Interviewer: The target is the regulator of competence-specific protein from Burkholderiales: MSSDFVAYVHELLAPLGNVRSKRMFGGVGIYINDLFCALIADDYLYFKGDDENEAEFIAVDCPPFTYEKEGQLFSMRYYRAPDEALDNPHEMSRWARLGLAAALRKAANPKAKAKKAQPKVSKKLSPTQLS

The starting minibinder is: SYSYKELKKMTSDFLDDAMDKGYNFKEAVSEFKKVLSANKKITEKEYKIAMYILYPLIAMFSKH

Here is the predicted structure of the unmutated complex.
């Protein structure tokens, strides 16, 4: 991942607000108005996704941020920015607003945070997965 | 106790929050261990599985 790419993404996102980036986990996290909205990993830009916006990304064949290791598929709900976003500032703004809206929804909904497993449930691991 | 699906969701949700907070690799790993150790319902086996899930999720951010 090149510093020129990060700087380019910063410039394209500037119309949306105060853009800040931070190195994390070997990639770059991107915050707009202090909200984590996007990440750069392995030379690709990904926008934050949720139930409300993911269909937009899927409709243009932009897959989720996914990693395969030892036959296991691991993913996060971040969707690759369409090529048009990287080539056209107006398209970048449109796609980035989808990510920003997802970040705003997360910040505004404390019950979404409570959906994390906070288990006091004594259920055992699934026999089909771990027995 | 937790199913594998529940451990995957717990781990990805934690990491999503860690990114909101701007944690680096060491901070994220250290904090997740604290969260798991404070969880009185997690078994030792489930703890190991959660850590097995965390590292590939973090590795997704690196060039390889």
């Amino acid at each position: 991942m090149s510093s020129d790419f990060v700087a380019y993404v910063h410039e394209l996102l500037a119309p949306l607000g105060n853009v800040r980036s931070k190195r994390m986990f070997g990639g770059v996290g991107i915050y707009i108005n202090d909200l984590f909205c996007a990440l750069i990993a392995d030379d690709y830009l990904y926008f934050k996704g949720d139930d409300e916006n993911e269909a937009e990304f899927i409709a243009v064949d932009c897959p989720p941020f996914t990693y395969e290791k030892e036959g296991q598929l691991f993913s996060m709900r971040y969707y690759r920015a369409p090529d048009e976003a990287l080539d056209n500032p107006h398209e970048m703004s449109r796609w980035a607003r989808l990510g920003l809206a997802a970040a705003l929804r997360k910040a505004a909904n404390p019950k979404a945070k409570a959906k994390k497993a906070q288990p006091k449930v004594s259920k055992k691991l699934s026999p089909t997965q771990l027995s | 106790s937790y199913s594998y699906k529940e451990l995957k969701k717990m781990t990805s949700d934690f990491l999503d929050d860690a990114m909101d907070k701007g944690y680096n690799f060491k901070e994220a790993v250290s904090e997740f261990k604290k969260v798991l150790s404070a969880n009185k319902k997690i078994t030792e086996k489930e703890y190991k599985i959660a850590m097995y899930i965390l590292y590939p999720l973090i590795a997704m951010f690196s060039k390889h």

Designer: Every structure and outcome here is a model's prediction, plausible but unverified by measurement.

Interviewer: The first trial makes the binder edits M10L and Y23I. M10 has no steady target contact, and loop residue Y23 grazes target M24 and F25. Does the pair strengthen or weaken the complex?

Designer: It is predicted to weaken it greatly, leaving no reliable docked arrangement. Such faint contacts don't explain that, and either edit could be responsible.

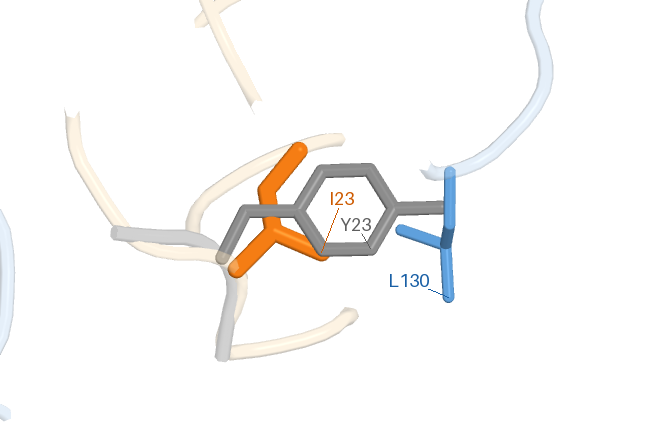
Y23I is shown with target L130, with the old side chain gray, the new one orange and the target blue. Only one of the repeated predictions is pictured each time, with dashes for its possible hydrogen bonds; the text counts only contacts that most of the models share.

Interviewer: Binder K63, in the closing loop, brushes target D42. Is K63H an upgrade or a downgrade?

Designer: Neither; a sideways move in the prediction. Histidine brushes D42 just as lightly, so the starting design remains the baseline.

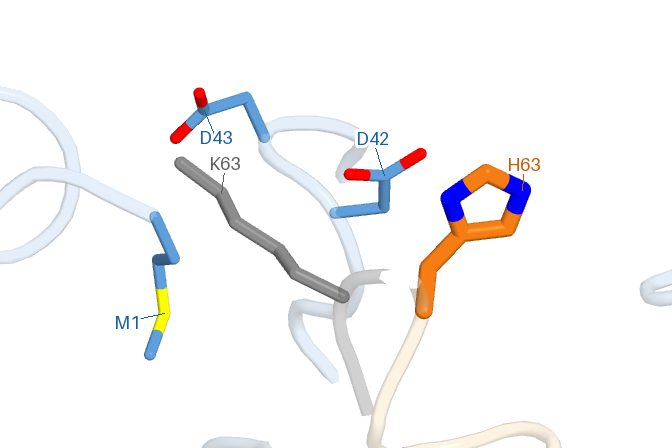
K63H is shown with target M1, D42 and D43.

Interviewer: Binder S3 has no steady partner, while I58 in helix 3 rests against target F25. What's the binding outcome of S3E with I58F?

Designer: A large predicted reduction. F58 still meets target F25, but binder G22 loses its backbone hydrogen bond to target Y31, and binder M60 leaves target S75. The bulkier ring may shift the fit, though S3E could contribute.

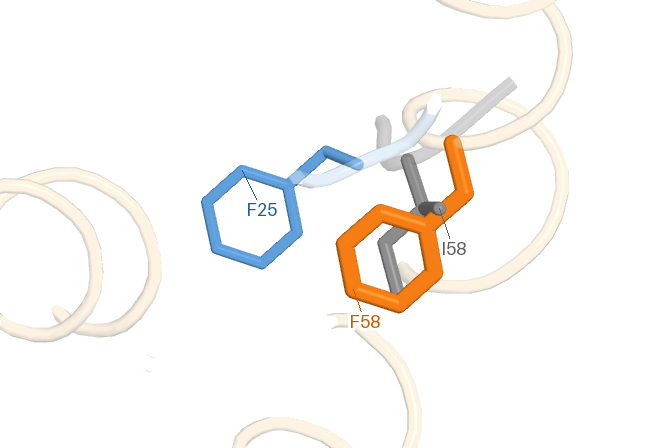
I58F is shown with target F25.

Interviewer: Binder D20 in helix 1 forms salt bridges with target K48 and K106. Binder F61 in helix 3 nestles against target F25, L39 and F65. Would D20Y with F61Y disrupt binding?

Designer: Yes, modelled binding is severely disrupted, and the binder has no dependable placement. One edit removes a paired charge and the other brings a hydroxyl to a greasy patch, so either might be costly.

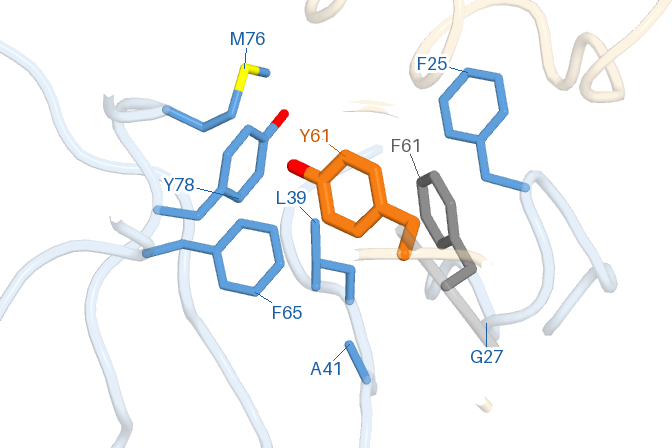
F61Y is shown with target F25, L39, A41 and F65.

Interviewer: Tell me whether F61M alone, replacing the ring that meets those three hydrophobic residues, affects binding.

Designer: It seems to: predicted binding weakens sharply, with no convincing complex. Methionine is hydrophobic too, so this patch probably needs the shape and rigidity of phenylalanine.

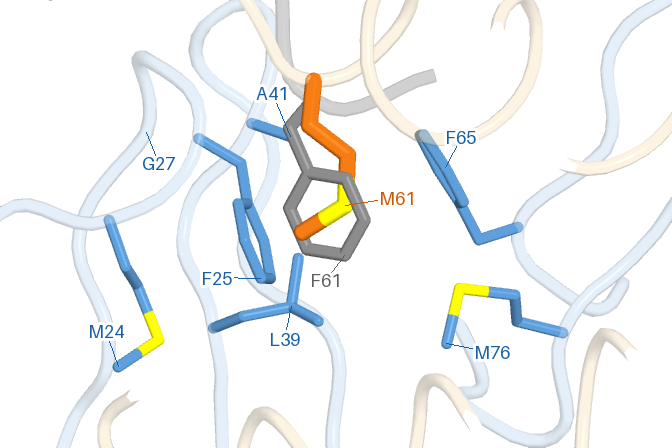
F61M is shown with target M24, F25, L39 and F65.

Interviewer: The binder's own F25, in helix 2, skims target F25. Binder M60 in helix 3 lies against target F65, T66, Y67, F74, S75 and M76. Do F25Y and M60L strengthen or weaken the complex?

Designer: They weaken the computed complex greatly, and its geometry becomes uncertain. Branched leucine may fit poorly where slender methionine reaches between aromatic rings, but its effect isn't isolated.

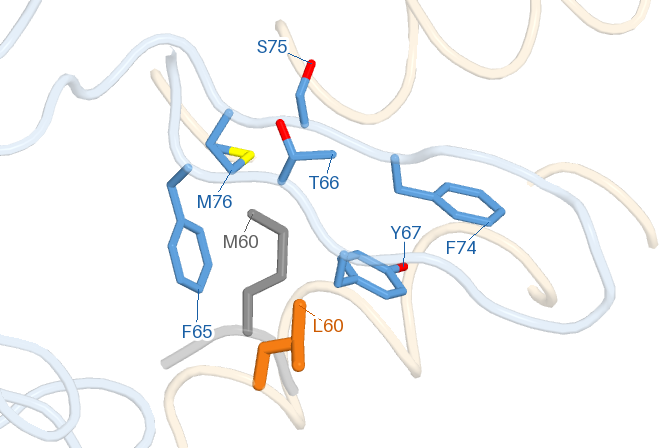
M60L is shown with target F65, Y67, F74 and M76.

Interviewer: Binder I58 touches target F25, and binder S62, just past helix 3, hydrogen-bonds to that residue's backbone. Is I58M with S62A an upgrade or a downgrade?

Designer: A predicted upgrade, and both edits enter the baseline. M58 keeps the contact with target F25, while A62 only grazes target F25 and G26. The serine's hydrogen bond goes, as do the links from binder D20 to target K48 and binder G22 to target Y31. Flexible methionine may settle better against the ring, but the contacts alone don't explain the gain.

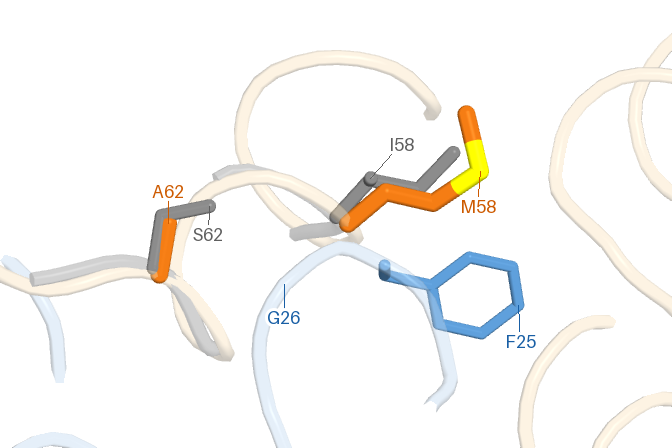
S62A and I58M are shown with target F25 and G26.

Interviewer: Binder D17 in helix 1 pairs with target K106, and binder M60 still sits by target F65, Y67 and F74. What's the binding outcome of D17P with M60L?

Designer: A steep predicted reduction, without a trustworthy docking. Proline removes the charge and probably distorts the helix. M60L is again suspect, but again has company.

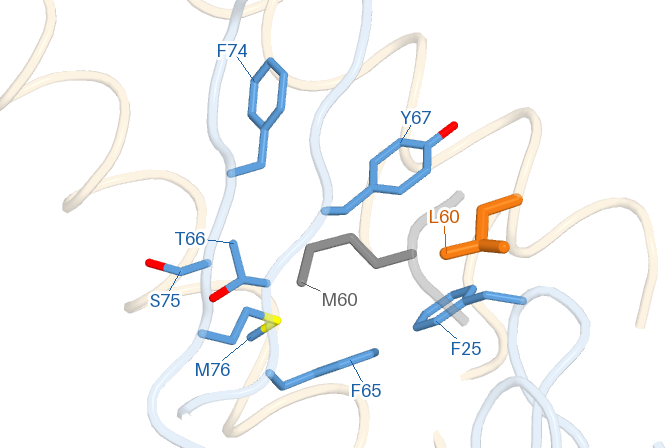
M60L, laid onto the earlier design's pose, is shown with target F65, Y67, F74 and M76.

Interviewer: Binder L57 in helix 3 contacts target F74 and M76. Binder F61 meets target M24, F25, L39 and F65, with a backbone hydrogen bond to G27. Would L57V with F61H disrupt binding?

Designer: Yes, badly, according to the model, which cannot place the binder with confidence. A shorter side chain and a more polar ring likely cover this hydrophobic surface less well.

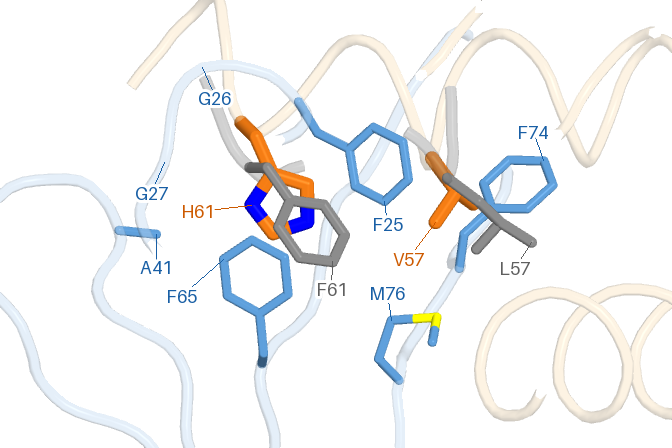
F61H and L57V are shown with target F25, F65, F74 and M76.

Interviewer: Binder loop residue N24 lightly touches target F25, while binder M60 spans the patch around target Y67 and F74. Tell me whether N24K with M60P affects binding.

Designer: It seems to: expected binding falls drastically, and no credible complex emerges. Proline is the likelier cause, since it removes a long contacting side chain and tends to break helices.

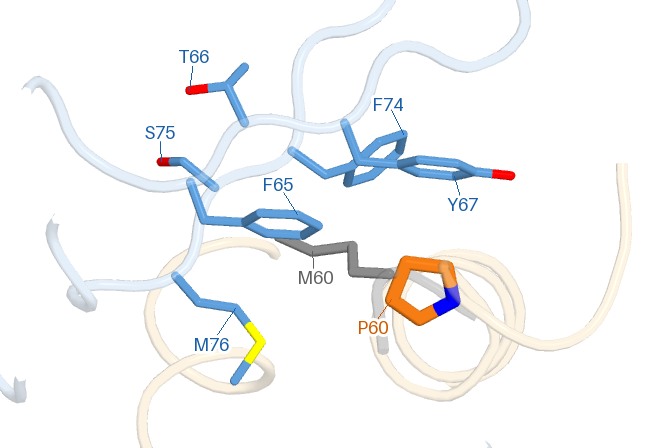
M60P is shown with target F65, Y67, F74 and M76.

Interviewer: Binder P56 in helix 3 leans on target Y67 and F74. Does P56V strengthen or weaken the complex?

Designer: It strengthens the predicted complex and joins the baseline. Valine keeps both partners and adds target K69, which binder Y52 now touches too. Binder G22 regains its bond to target Y31, although binder Y4 loses its hydrogen bond to target Q72 and binder M60 leaves target M76. Valine restores a backbone amide hydrogen, which may steady the helix while keeping a hydrophobic face.

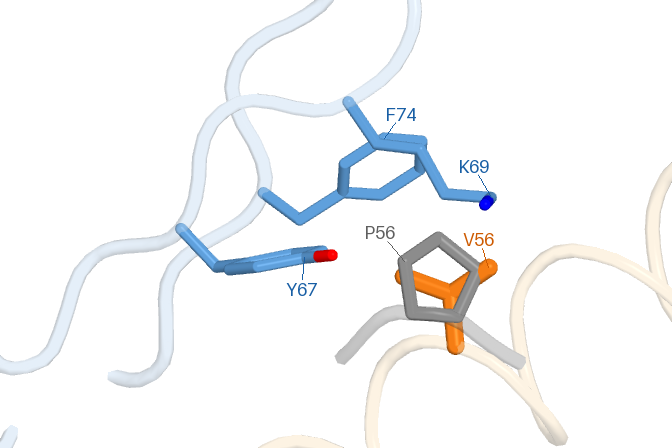
P56V is shown with target Y67, K69 and F74.

Interviewer: In helix 3, binder I53 touches target F74, and binder F61 now meets target F25 and L39. Is I53V with F61T an upgrade or a downgrade?

Designer: A downgrade, as modelled. V53 still reaches target F74, while T61 hydrogen-bonds to the backbone of target M24, F25 and G27. Those bonds apparently don't repay the loss of the ring's packing, though I53V may share the cost.

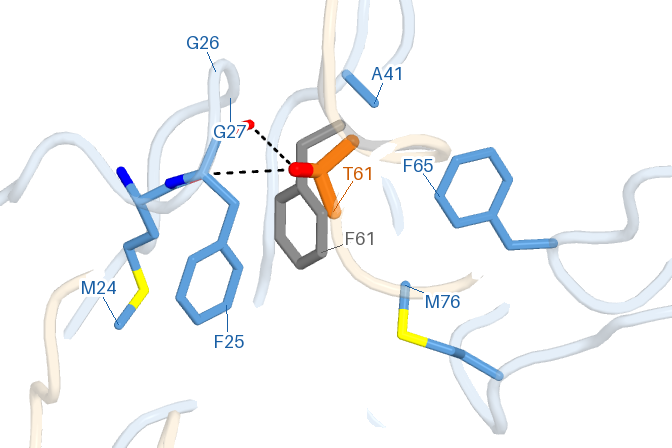
F61T is shown with target M24, F25, G26 and G27.

Interviewer: Binder Y23 skims target M24 and F25, and binder K63 skims target D42. What's the binding outcome of Y23M with K63H?

Designer: No meaningful shift is predicted. M23 grazes target F25, and H63 now rests against target D42 and hydrogen-bonds to it. An exposed bond competes with water, which may be why it adds little. Neither edit is kept.

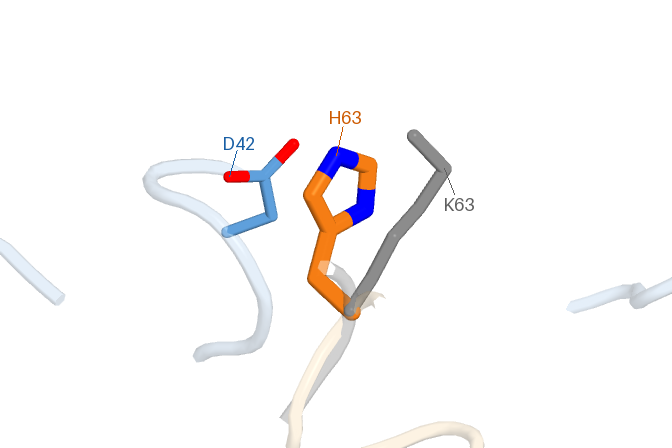
K63H is shown with target D42.

Interviewer: In helix 1, binder E6 has no steady partner, and binder D20 forms a salt bridge with target K106. Would E6I with D20W disrupt binding?

Designer: No, predicted binding looks undisturbed, and the baseline stands. I6 stays out of the interface. W20 lies against target L35, F36, A103, K106 and A107, with a backbone hydrogen bond to Y31. The new packing may simply offset the lost salt bridge.

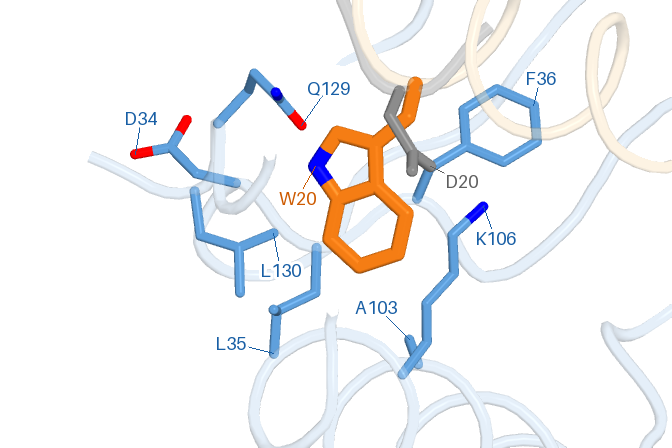
D20W is shown with target L35, F36, A103 and K106.

Interviewer: Binder S12 in helix 1 just reaches target S75 and M76, and binder K63 just reaches target D42. Tell me whether S12A with K63H affects binding.

Designer: It doesn't appear to in the model, so neither is carried forward. A12 keeps the same glancing contacts, and H63 has no steady partner this time. Both positions seem peripheral.

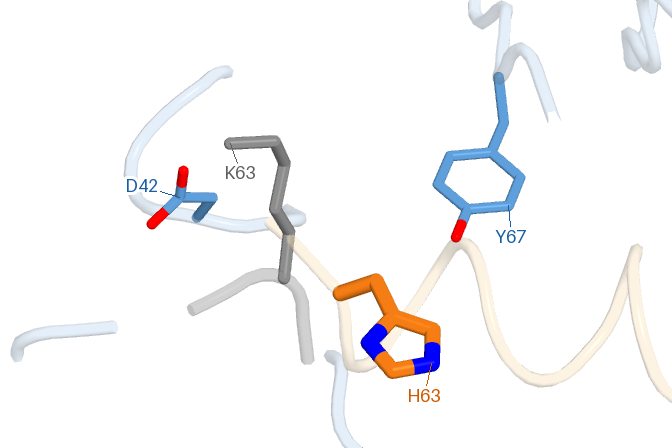
K63H is shown with target D42 and Y67.

Interviewer: Binder Y4 in helix 1 rests on target Q72, and binder F25 brushes target F25. Do Y4M and F25R strengthen or weaken the complex?

Designer: They are predicted to strengthen it, and both join the baseline. M4 only grazes target Q72, but R25 settles against target F25, and binder D16 gains packing with target Y78. Arginine's long chain and flat, charged tip suit an aromatic face, which could explain the gain, though neither edit is tested alone.

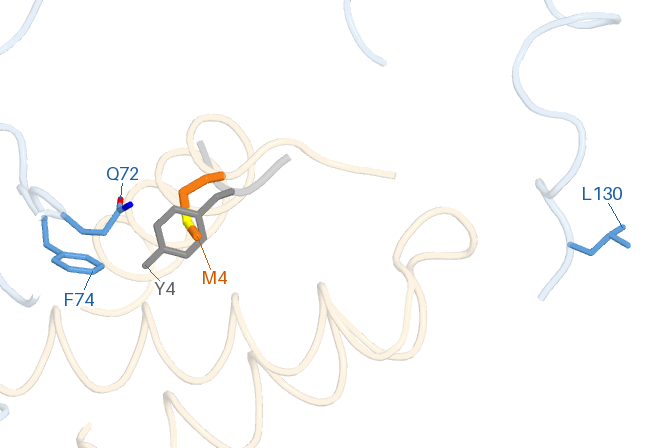
Y4M is shown with target Q72, F74 and L130.

Interviewer: Binder D20 still pairs with target K106. Is D20E an upgrade or a downgrade?

Designer: Neither; computed binding stays about level, and aspartate remains. Glutamate preserves the salt bridge and adds packing against target F36 and K106. As with tryptophan, extra contact here seems to buy little.

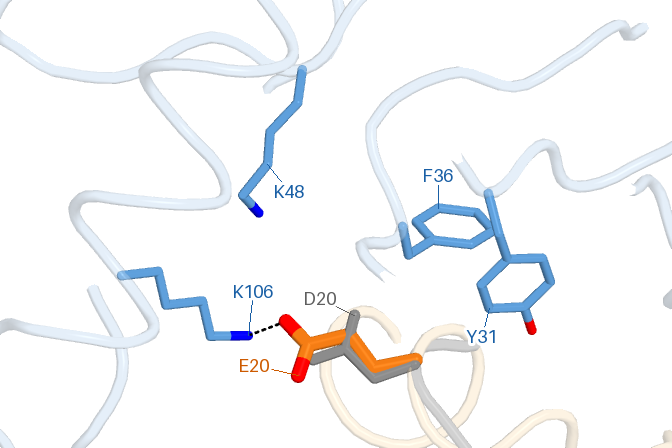
D20E is shown with target Y31, F36, K48 and K106.

Interviewer: In helix 3, binder Y52 touches target K69, and binder L57 touches target F74 and M76. What's the binding outcome of Y52I with L57E?

Designer: A predicted reduction, so the baseline holds. I52 has no steady contact, and E57 merely brushes target S75. Both positions lose their packing, and a charged carboxylate probably suits the hydrophobic patch poorly.

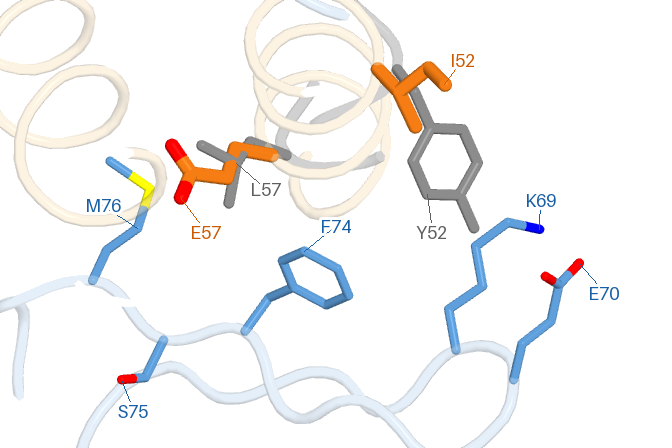
L57E and Y52I are shown with target K69, F74, S75 and M76.

Interviewer: Which design comes out best overall?

Designer: The one carrying Y4M, F25R, P56V, I58M and S62A. It is predicted to bind far better than the start, with a confidently modelled interface: SYSMKELKKMTSDFLDDAMDKGYNRKEAVSEFKKVLSANKKITEKEYKIAMYILYVLMAMFAKH

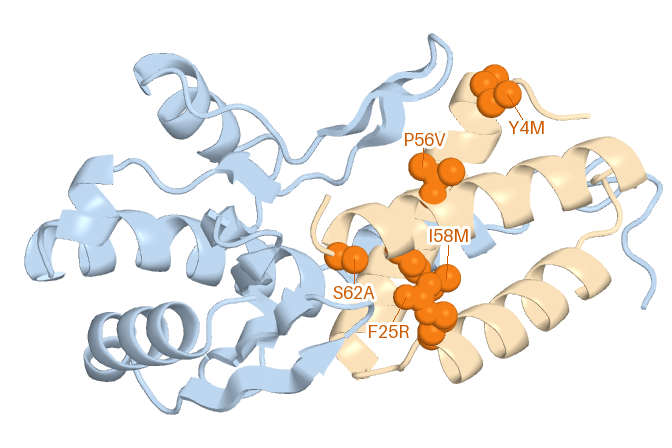
The whole final complex is shown with the target pale blue, the binder pale orange and the side chains that differ from the start as orange spheres.

Interviewer: What does this target want from a binder?

Designer: The predictions favor a hydrophobic face on binder helix 3. That means phenylalanine at 61 against target F25, L39 and F65, methionine at 60 among target F65, Y67 and F74, and leucine at 57 against target F74 and M76. Valine is preferred to proline at 56, with binder Y52 and I53 extending that face. Single edits support the choices at 56 and 61, while those at 57 and 60 rest on pairs. So does the preference for binder M58 and R25 around target F25.

On helix 1, the favored design keeps M19 against target M24, F25, F36 and Y78, and acidic D16 and D17 facing the target's lysines, though none is probed alone. Binder position 20 accepts glutamate or tryptophan, and 63 accepts histidine, without clear benefit.

The predictions argue against replacing binder F61, even with another hydrophobic residue. More tentatively, they disfavor proline within the contacting helices, leucine at 60, phenylalanine at 58, and a shorter or acidic side chain at 57.